Side-chain replacements in a nanobody against a bacterial ribosomal subunit interface protein

Target sequence: MNIIVSTDHNIEGSAELNTYIESSLSENFERFKGALTRIEVHISDKNGKKAGGSDKHCLLEARVANHQPIVVSHDAETVYKAIDTASDKLLRALDNMAGKMTNHTSPKDLYVEEPSELDEDDI

Starting nanobody: EVQLVESGGGLVQPGGSLRLSCVGSGRTFSSYSVGWYRQAPGQEPEFLARIYKLGATEYADSVKGRFTISRDLAKSTVYLQMDYLKPEDTAVYYCNADSAYYGDDAWGQGTQVTVSS

The site is mostly helical. One target stretch supplies Tyr20, Ser24, Glu27 and Asn28; another runs from Tyr80 to Asp95, is rich in charged residues, and follows loop residues Glu77 and Thr78. Numbering is sequential along each chain, not by an antibody scheme.

All structures and binding outcomes here are computer predictions, not measurements. Each candidate is compared with the parent, the best design so far, and every replacement is in the binder.

1. Does Tyr101Gln retain, exceed or fall short of the parent's binding? Result: it is predicted to fall far short. In CDR3, Tyr101 lies against target Asp88, Leu91, Arg92 and Asp95 and hydrogen-bonds to Asp95. The candidate has no reliable docked position, suggesting that a flexible amide cannot stand in for the broad ring.

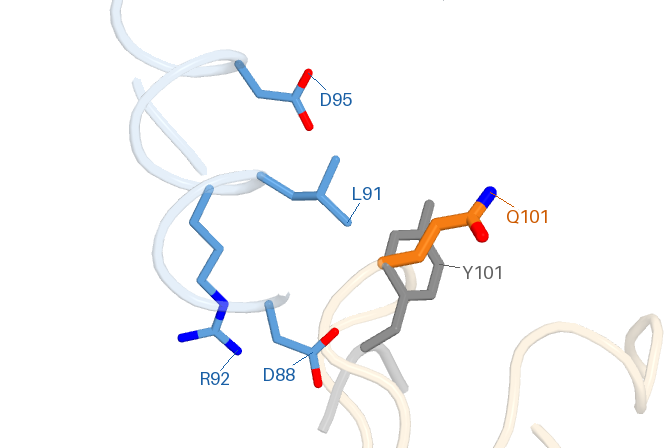
Tyr101Gln by target Asp88, Leu91, Arg92 and Asp95, with the old side chain gray, the new one orange and target residues blue. Throughout, dashed lines are the polar contacts of just the one model drawn; the description keeps to bonds found in a majority of the models.

2. With Leu54Tyr + Asp98Asn, does the binder become less sticky? Result: no, it is predicted to be about equally sticky, and the parent stays. In CDR2, Leu54 touches target Ser24 and Glu27, whereas tyrosine touches Tyr20, Ser24 and Asn28, hydrogen-bonding to the last. In CDR3, neutral Asn98 gives up the salt bridge to target Lys81. A gain and a loss may cancel.

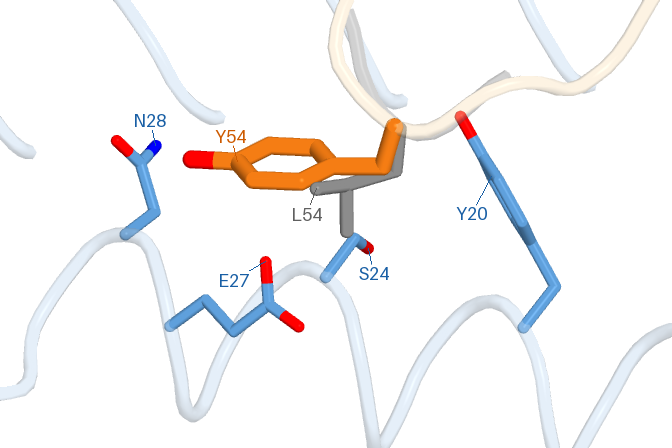
Leu54Tyr by target Tyr20, Ser24, Glu27 and Asn28, with the old binder laid onto the new pose.

3. Does Leu54Gln weaken the interaction? Result: no, the modelled interaction tightens, and this becomes the parent. Glutamine keeps the contact with target Ser24, leaves Glu27 and adds a hydrogen bond to Asn28. An amide plausibly suits this polar patch better than leucine's hydrocarbon.

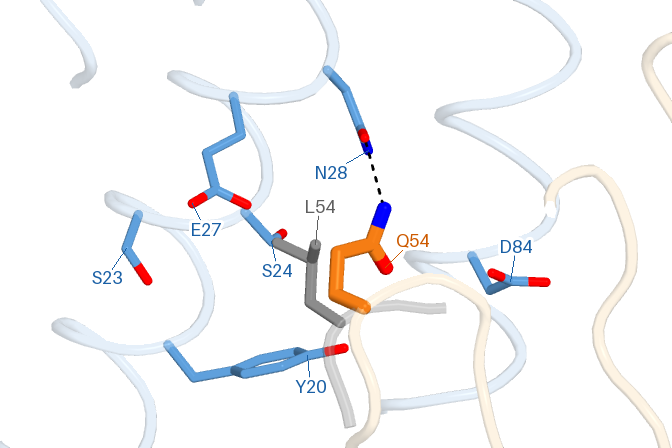
Leu54Gln among target Tyr20, Ser23, Ser24, Glu27, Asn28 and Asp84.

4. How would you characterise the effect of Tyr101Phe? Result: unfavourable, as predicted binding suffers. The ring still covers the same four target residues, but the hydrogen bond to Asp95 and a backbone hydrogen bond involving Arg92 disappear. The hydroxyl seems to matter, though phenylalanine costs less than glutamine did.

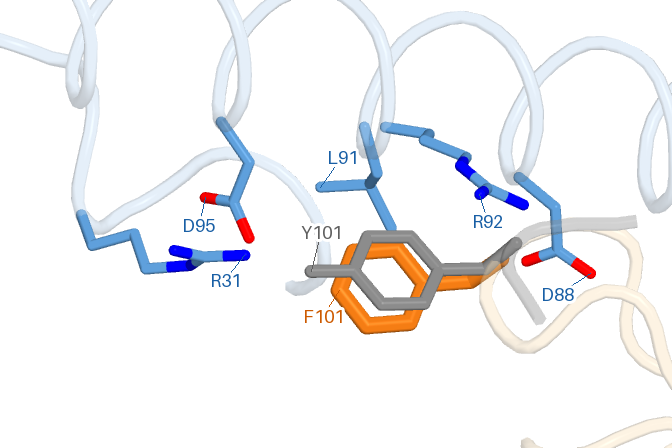
Tyr101Phe by target Arg31, Asp88, Leu91, Arg92 and Asp95.

5. If you tried Ser33Asp + Arg50Asp, what would you anticipate? Result: a large predicted decline. In CDR1, Ser33 only grazes target Lys81 and Asp84; aspartate forms a salt bridge with the first but brings like charge near the second. In CDR2, Arg50 rests against target Lys81 despite their shared charge, while Asp50 makes no lasting contact. Repulsion, lost packing or both may outweigh the new bridge.

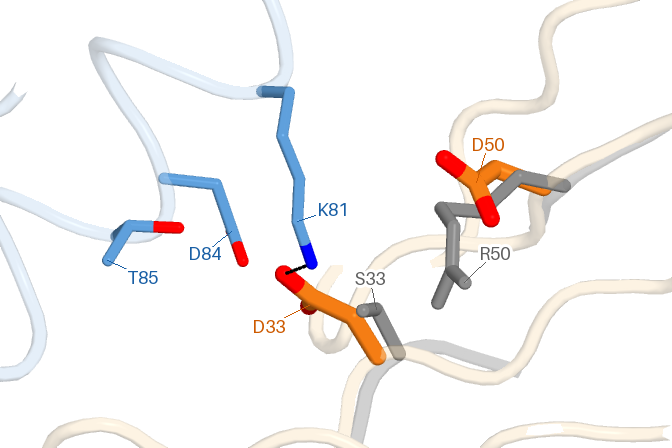
Ser33Asp + Arg50Asp by target Lys81, Asp84 and Thr85.

6. Would Ala56Thr + Asp104Glu bind more weakly or more strongly than the parent? Result: more strongly, by prediction, and both replacements carry forward. Like alanine, Thr56 in CDR2 sits against target Tyr20 and Tyr80, perhaps filling the space better. Position 104 in CDR3 has no stable target contact either way. The pair is tested together, so neither can claim the gain.

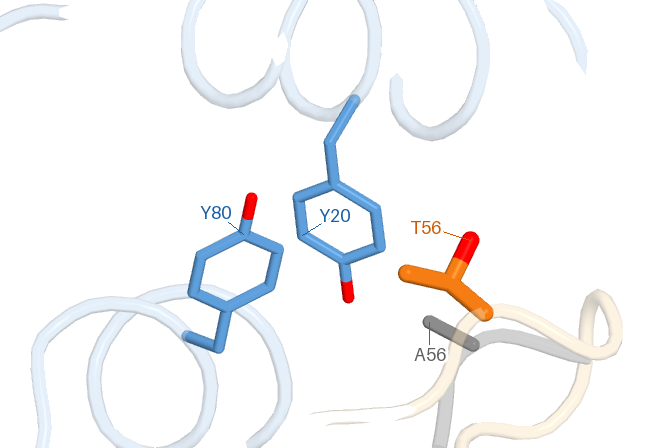
Ala56Thr by target Tyr20 and Tyr80.

7. Does Lys53Tyr + Glu58Gln retain, exceed or fall short of the parent's binding? Result: it falls far short in the prediction. In CDR2, Lys53 forms salt bridges with target Asp84 and Asp88, while Glu58 touches Thr78 and Tyr80 and hydrogen-bonds to Thr78. The candidate finds no dependable placement. Losing the positive charge is a likely cause, but Glu58Gln may contribute.

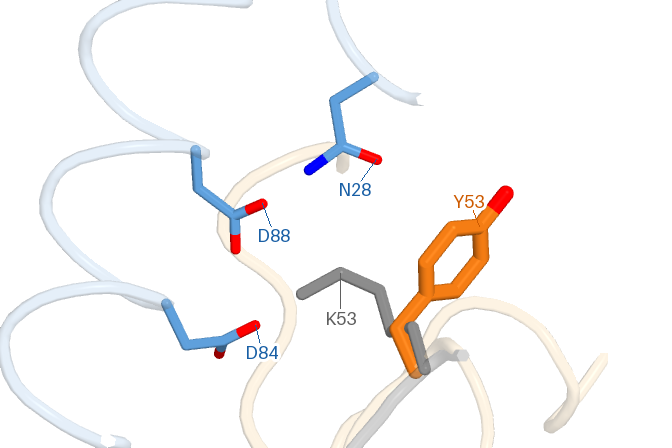
Lys53Tyr by target Asn28, Asp84 and Asp88, with the candidate laid onto the parent's pose.

8. With Asp98Ser + Ala100Leu, does the binder become less sticky? Result: yes, it is predicted to be much less sticky. Asp98 pairs with target Lys81, though it also lies near negative Asp84. Ala100 in CDR3 sits against target Asp88 and hydrogen-bonds to it through the backbone. The candidate's placement is uncertain; leucine may crowd this close approach, and serine cannot form the salt bridge.

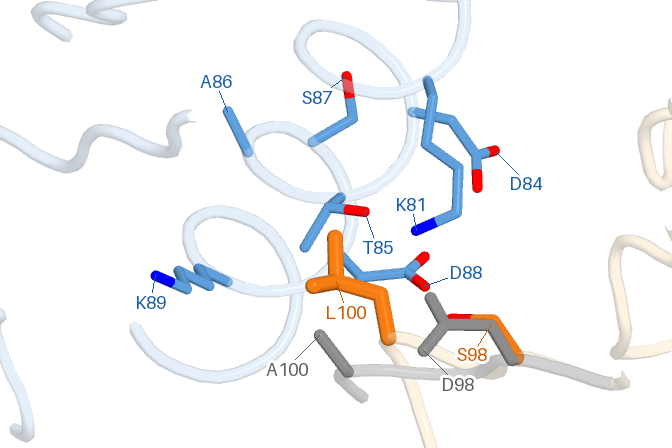
Asp98Ser + Ala100Leu by target Lys81 and Asp84 through Lys89, with the candidate laid onto the parent's pose.

9. Does Ala100Ser weaken the interaction? Result: yes, the computed interaction weakens. Serine keeps both the packing and the backbone hydrogen bond with target Asp88, so the contacts do not explain the loss.

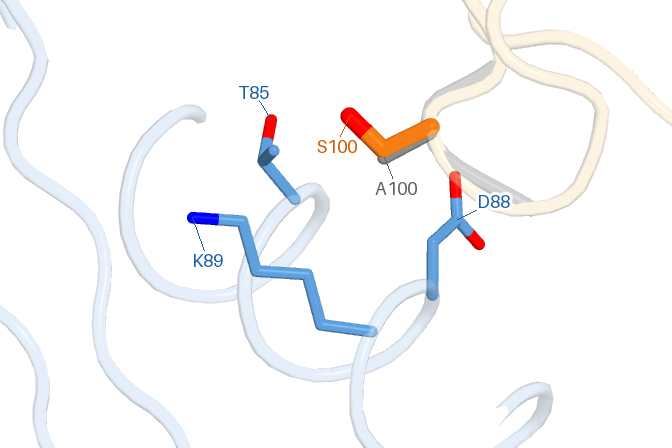
Ala100Ser by target Thr85, Asp88 and Lys89.

10. How would you characterise the effect of Tyr52Met? Result: unfavourable for predicted binding. Tyr52 in CDR2 lies against target Tyr80, Lys81 and Asp84 and hydrogen-bonds to the Lys81 backbone. Methionine keeps only Tyr80 and Asp84. Binder Ser33 and Lys53 also lose their bonds to target Asp84, although Arg50 gains a salt bridge to target Glu77. The tyrosine may help position its neighbours.

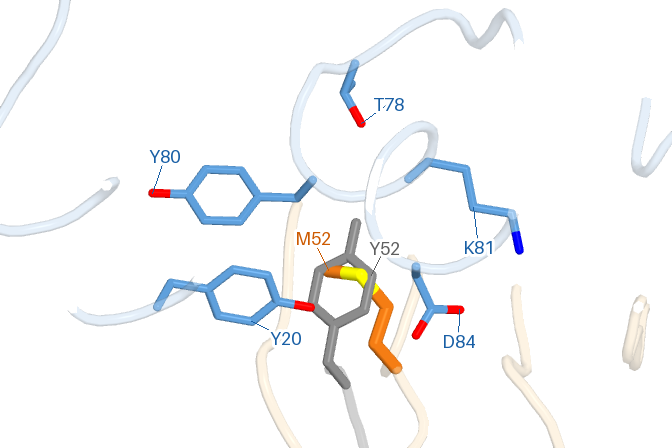
Tyr52Met by target Tyr20, Thr78, Tyr80, Lys81 and Asp84.

11. If you tried Tyr52Pro + Tyr101Leu, what would you anticipate? Result: a steep decline in modelled binding, with no trustworthy docking. Both rings go, along with the hydroxyls able to reach the target's Lys81 backbone and Asp95. Proline may also distort CDR2, but the two effects cannot be separated.

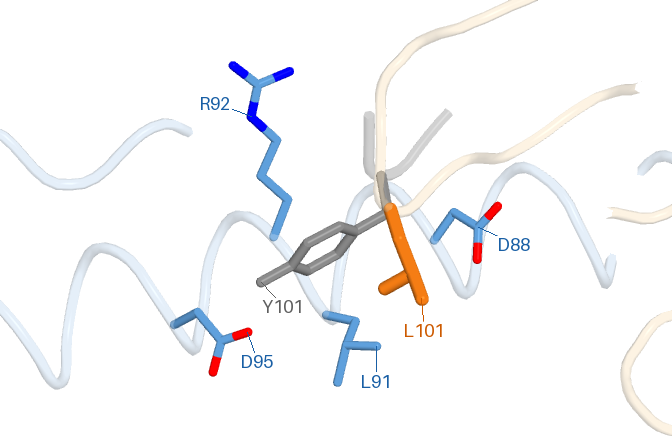
Tyr101Leu by target Asp88, Leu91, Arg92 and Asp95, with the candidate laid onto the parent's pose.

12. Would Lys53Asn bind more weakly or more strongly than the parent? Result: far more weakly, the prediction says, and no convincing complex forms. Short, neutral asparagine cannot reproduce lysine's salt bridges to target Asp84 and Asp88. Made alone, this replacement points to Lys53 as an anchor.

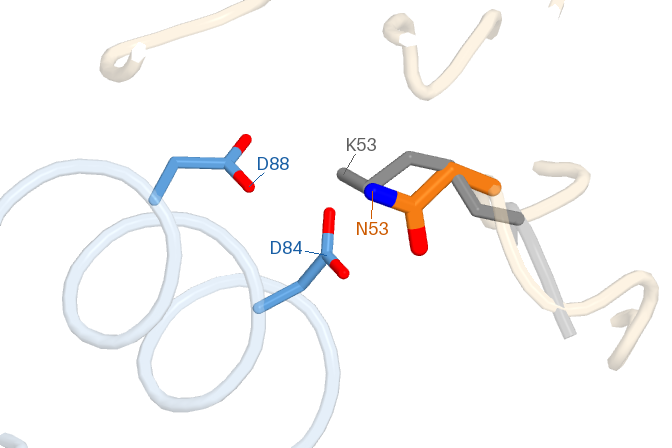
Lys53Asn by target Asp84 and Asp88.

13. Does Ser33Tyr retain, exceed or fall short of the parent's binding? Result: it is expected to fall far short. In this parent, Ser33 hydrogen-bonds to target Asp84. With tyrosine the binder has no settled position, perhaps because the bulky ring disturbs the arrangement around that aspartate.

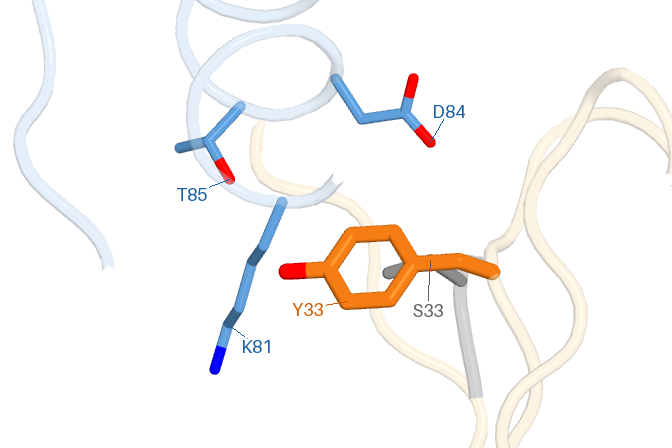
Ser33Tyr by target Lys81, Asp84 and Thr85.

14. With Gln54Tyr, does the binder become less sticky? Result: yes, less sticky in the model. Like glutamine, tyrosine touches target Ser24 and hydrogen-bonds to Asn28, and it also packs against Asn28. However, binder Ser33 and Lys53 lose their bonds to target Asp84. The larger ring may satisfy its own patch at its neighbours' expense.

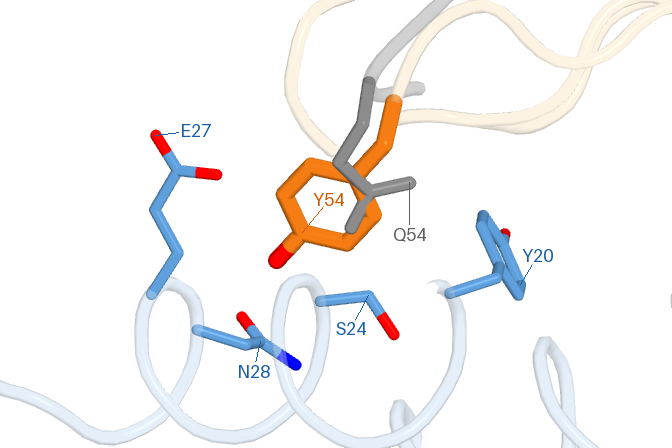
Gln54Tyr by target Tyr20, Ser24, Glu27 and Asn28.

15. Does Arg50Gln weaken the interaction? Result: yes, it is predicted to weaken. Glutamine removes a positive charge beside target Lys81 but hardly reaches that residue. Binder Asp98 also stops packing on Lys81, and Ser33 loses its hydrogen bond to target Asp84. Arginine's reach appears to be worth more than any repulsion costs.

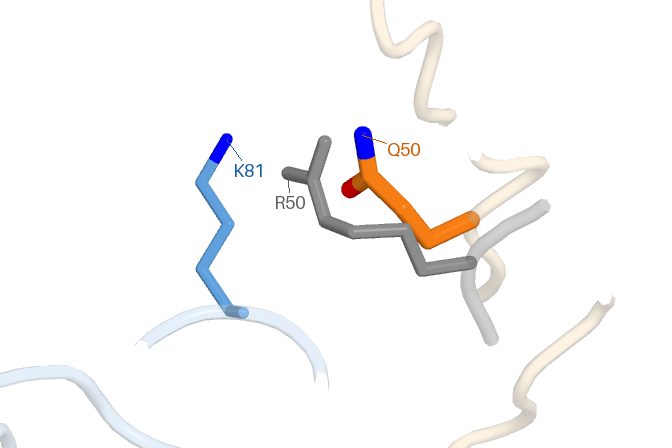
Arg50Gln by target Lys81.

16. How would you characterise the effect of Ser99Asn? Result: favourable, as predicted binding improves, making this the parent. Either residue at this CDR3 position only brushes target Asp88. Elsewhere, binder Asp98 gains a hydrogen bond to target Thr85, while Tyr101 stops touching Asp88 and Arg50's charge comes close to Lys81. The benefit may be indirect, through a shift in the loop.

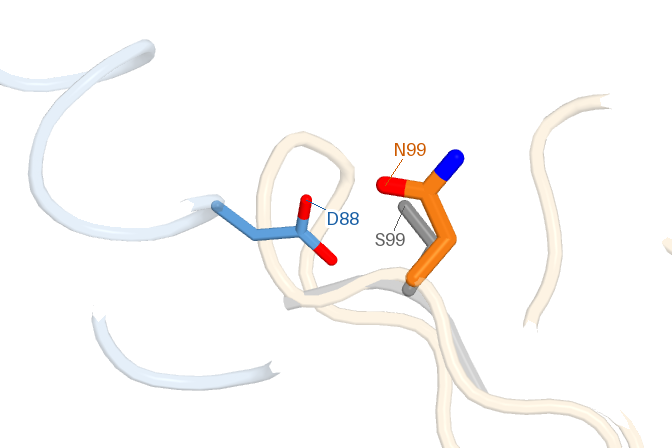
Ser99Asn by target Asp88.

17. If you tried Ser33Tyr + Lys53Arg, what would you anticipate? Result: a large drop in predicted binding. Tyr33 touches target Lys81, Asp84 and Thr85, trading serine's hydrogen bond to Asp84 for one to Thr85, which binder Asp98 no longer bonds to. Arg53 bridges to target Asp88 but not Asp84. Losing both bonds to Asp84 may explain the drop. Ser33Tyr is costly alone, so arginine's share is unknown.

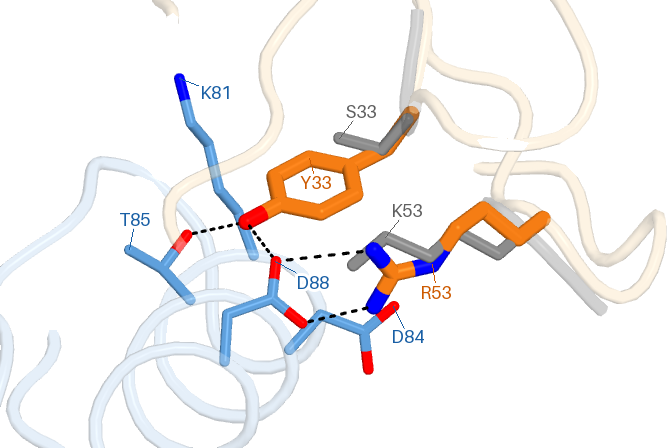
Ser33Tyr + Lys53Arg by target Lys81, Asp84, Thr85 and Asp88.

The best design is candidate 16, carrying Leu54Gln + Ala56Thr + Ser99Asn + Asp104Glu. It is predicted to bind far better than the starting nanobody, with a confidently modelled interface.

Final sequence: EVQLVESGGGLVQPGGSLRLSCVGSGRTFSSYSVGWYRQAPGQEPEFLARIYKQGTTEYADSVKGRFTISRDLAKSTVYLQMDYLKPEDTAVYYCNADNAYYGEDAWGQGTQVTVSS

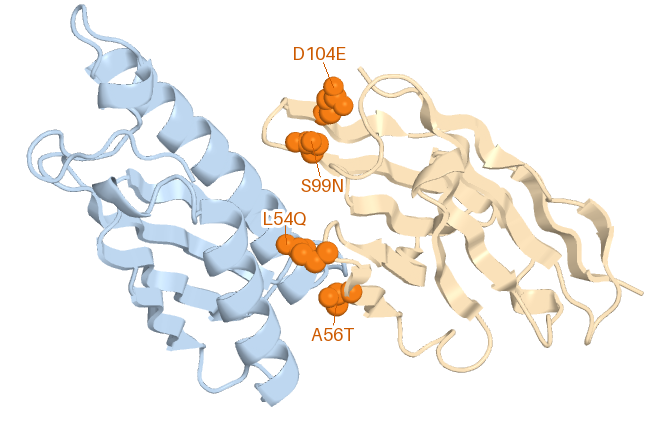
The final complex, with the target pale blue, the binder pale orange and side chains that differ from the start as orange spheres.

What does this target want from a binder? The predictions favour Lys53 spanning target Asp84 and Asp88, with small Ser33 also bonding to Asp84. They favour tyrosines at binder positions 52 and 101, each offering a ring and a hydroxyl, the first against target Tyr80, Lys81 and Asp84, the second against Leu91, Arg92 and Asp95. Binder Arg50 is preferred beside target Lys81, and Ala100 beside Asp88.

Around this core, the predictions favour glutamine at binder position 54, although its hydrogen bond to target Asn28 is absent from the final model, and asparagine at 99. Thr56 and Glu104 are supported only as a pair. Binder Glu58 and Asp98 bond to target Thr78 and Thr85 respectively, and framework Tyr37 and Phe47 meet the target's Glu77 loop, but none is tested alone.

The predictions disfavour replacing either key tyrosine, neutralising Lys53, shortening Arg50 or enlarging Ser33 or Ala100. A new contact is a poor trade when it comes with the loss of the bonds to target Asp84.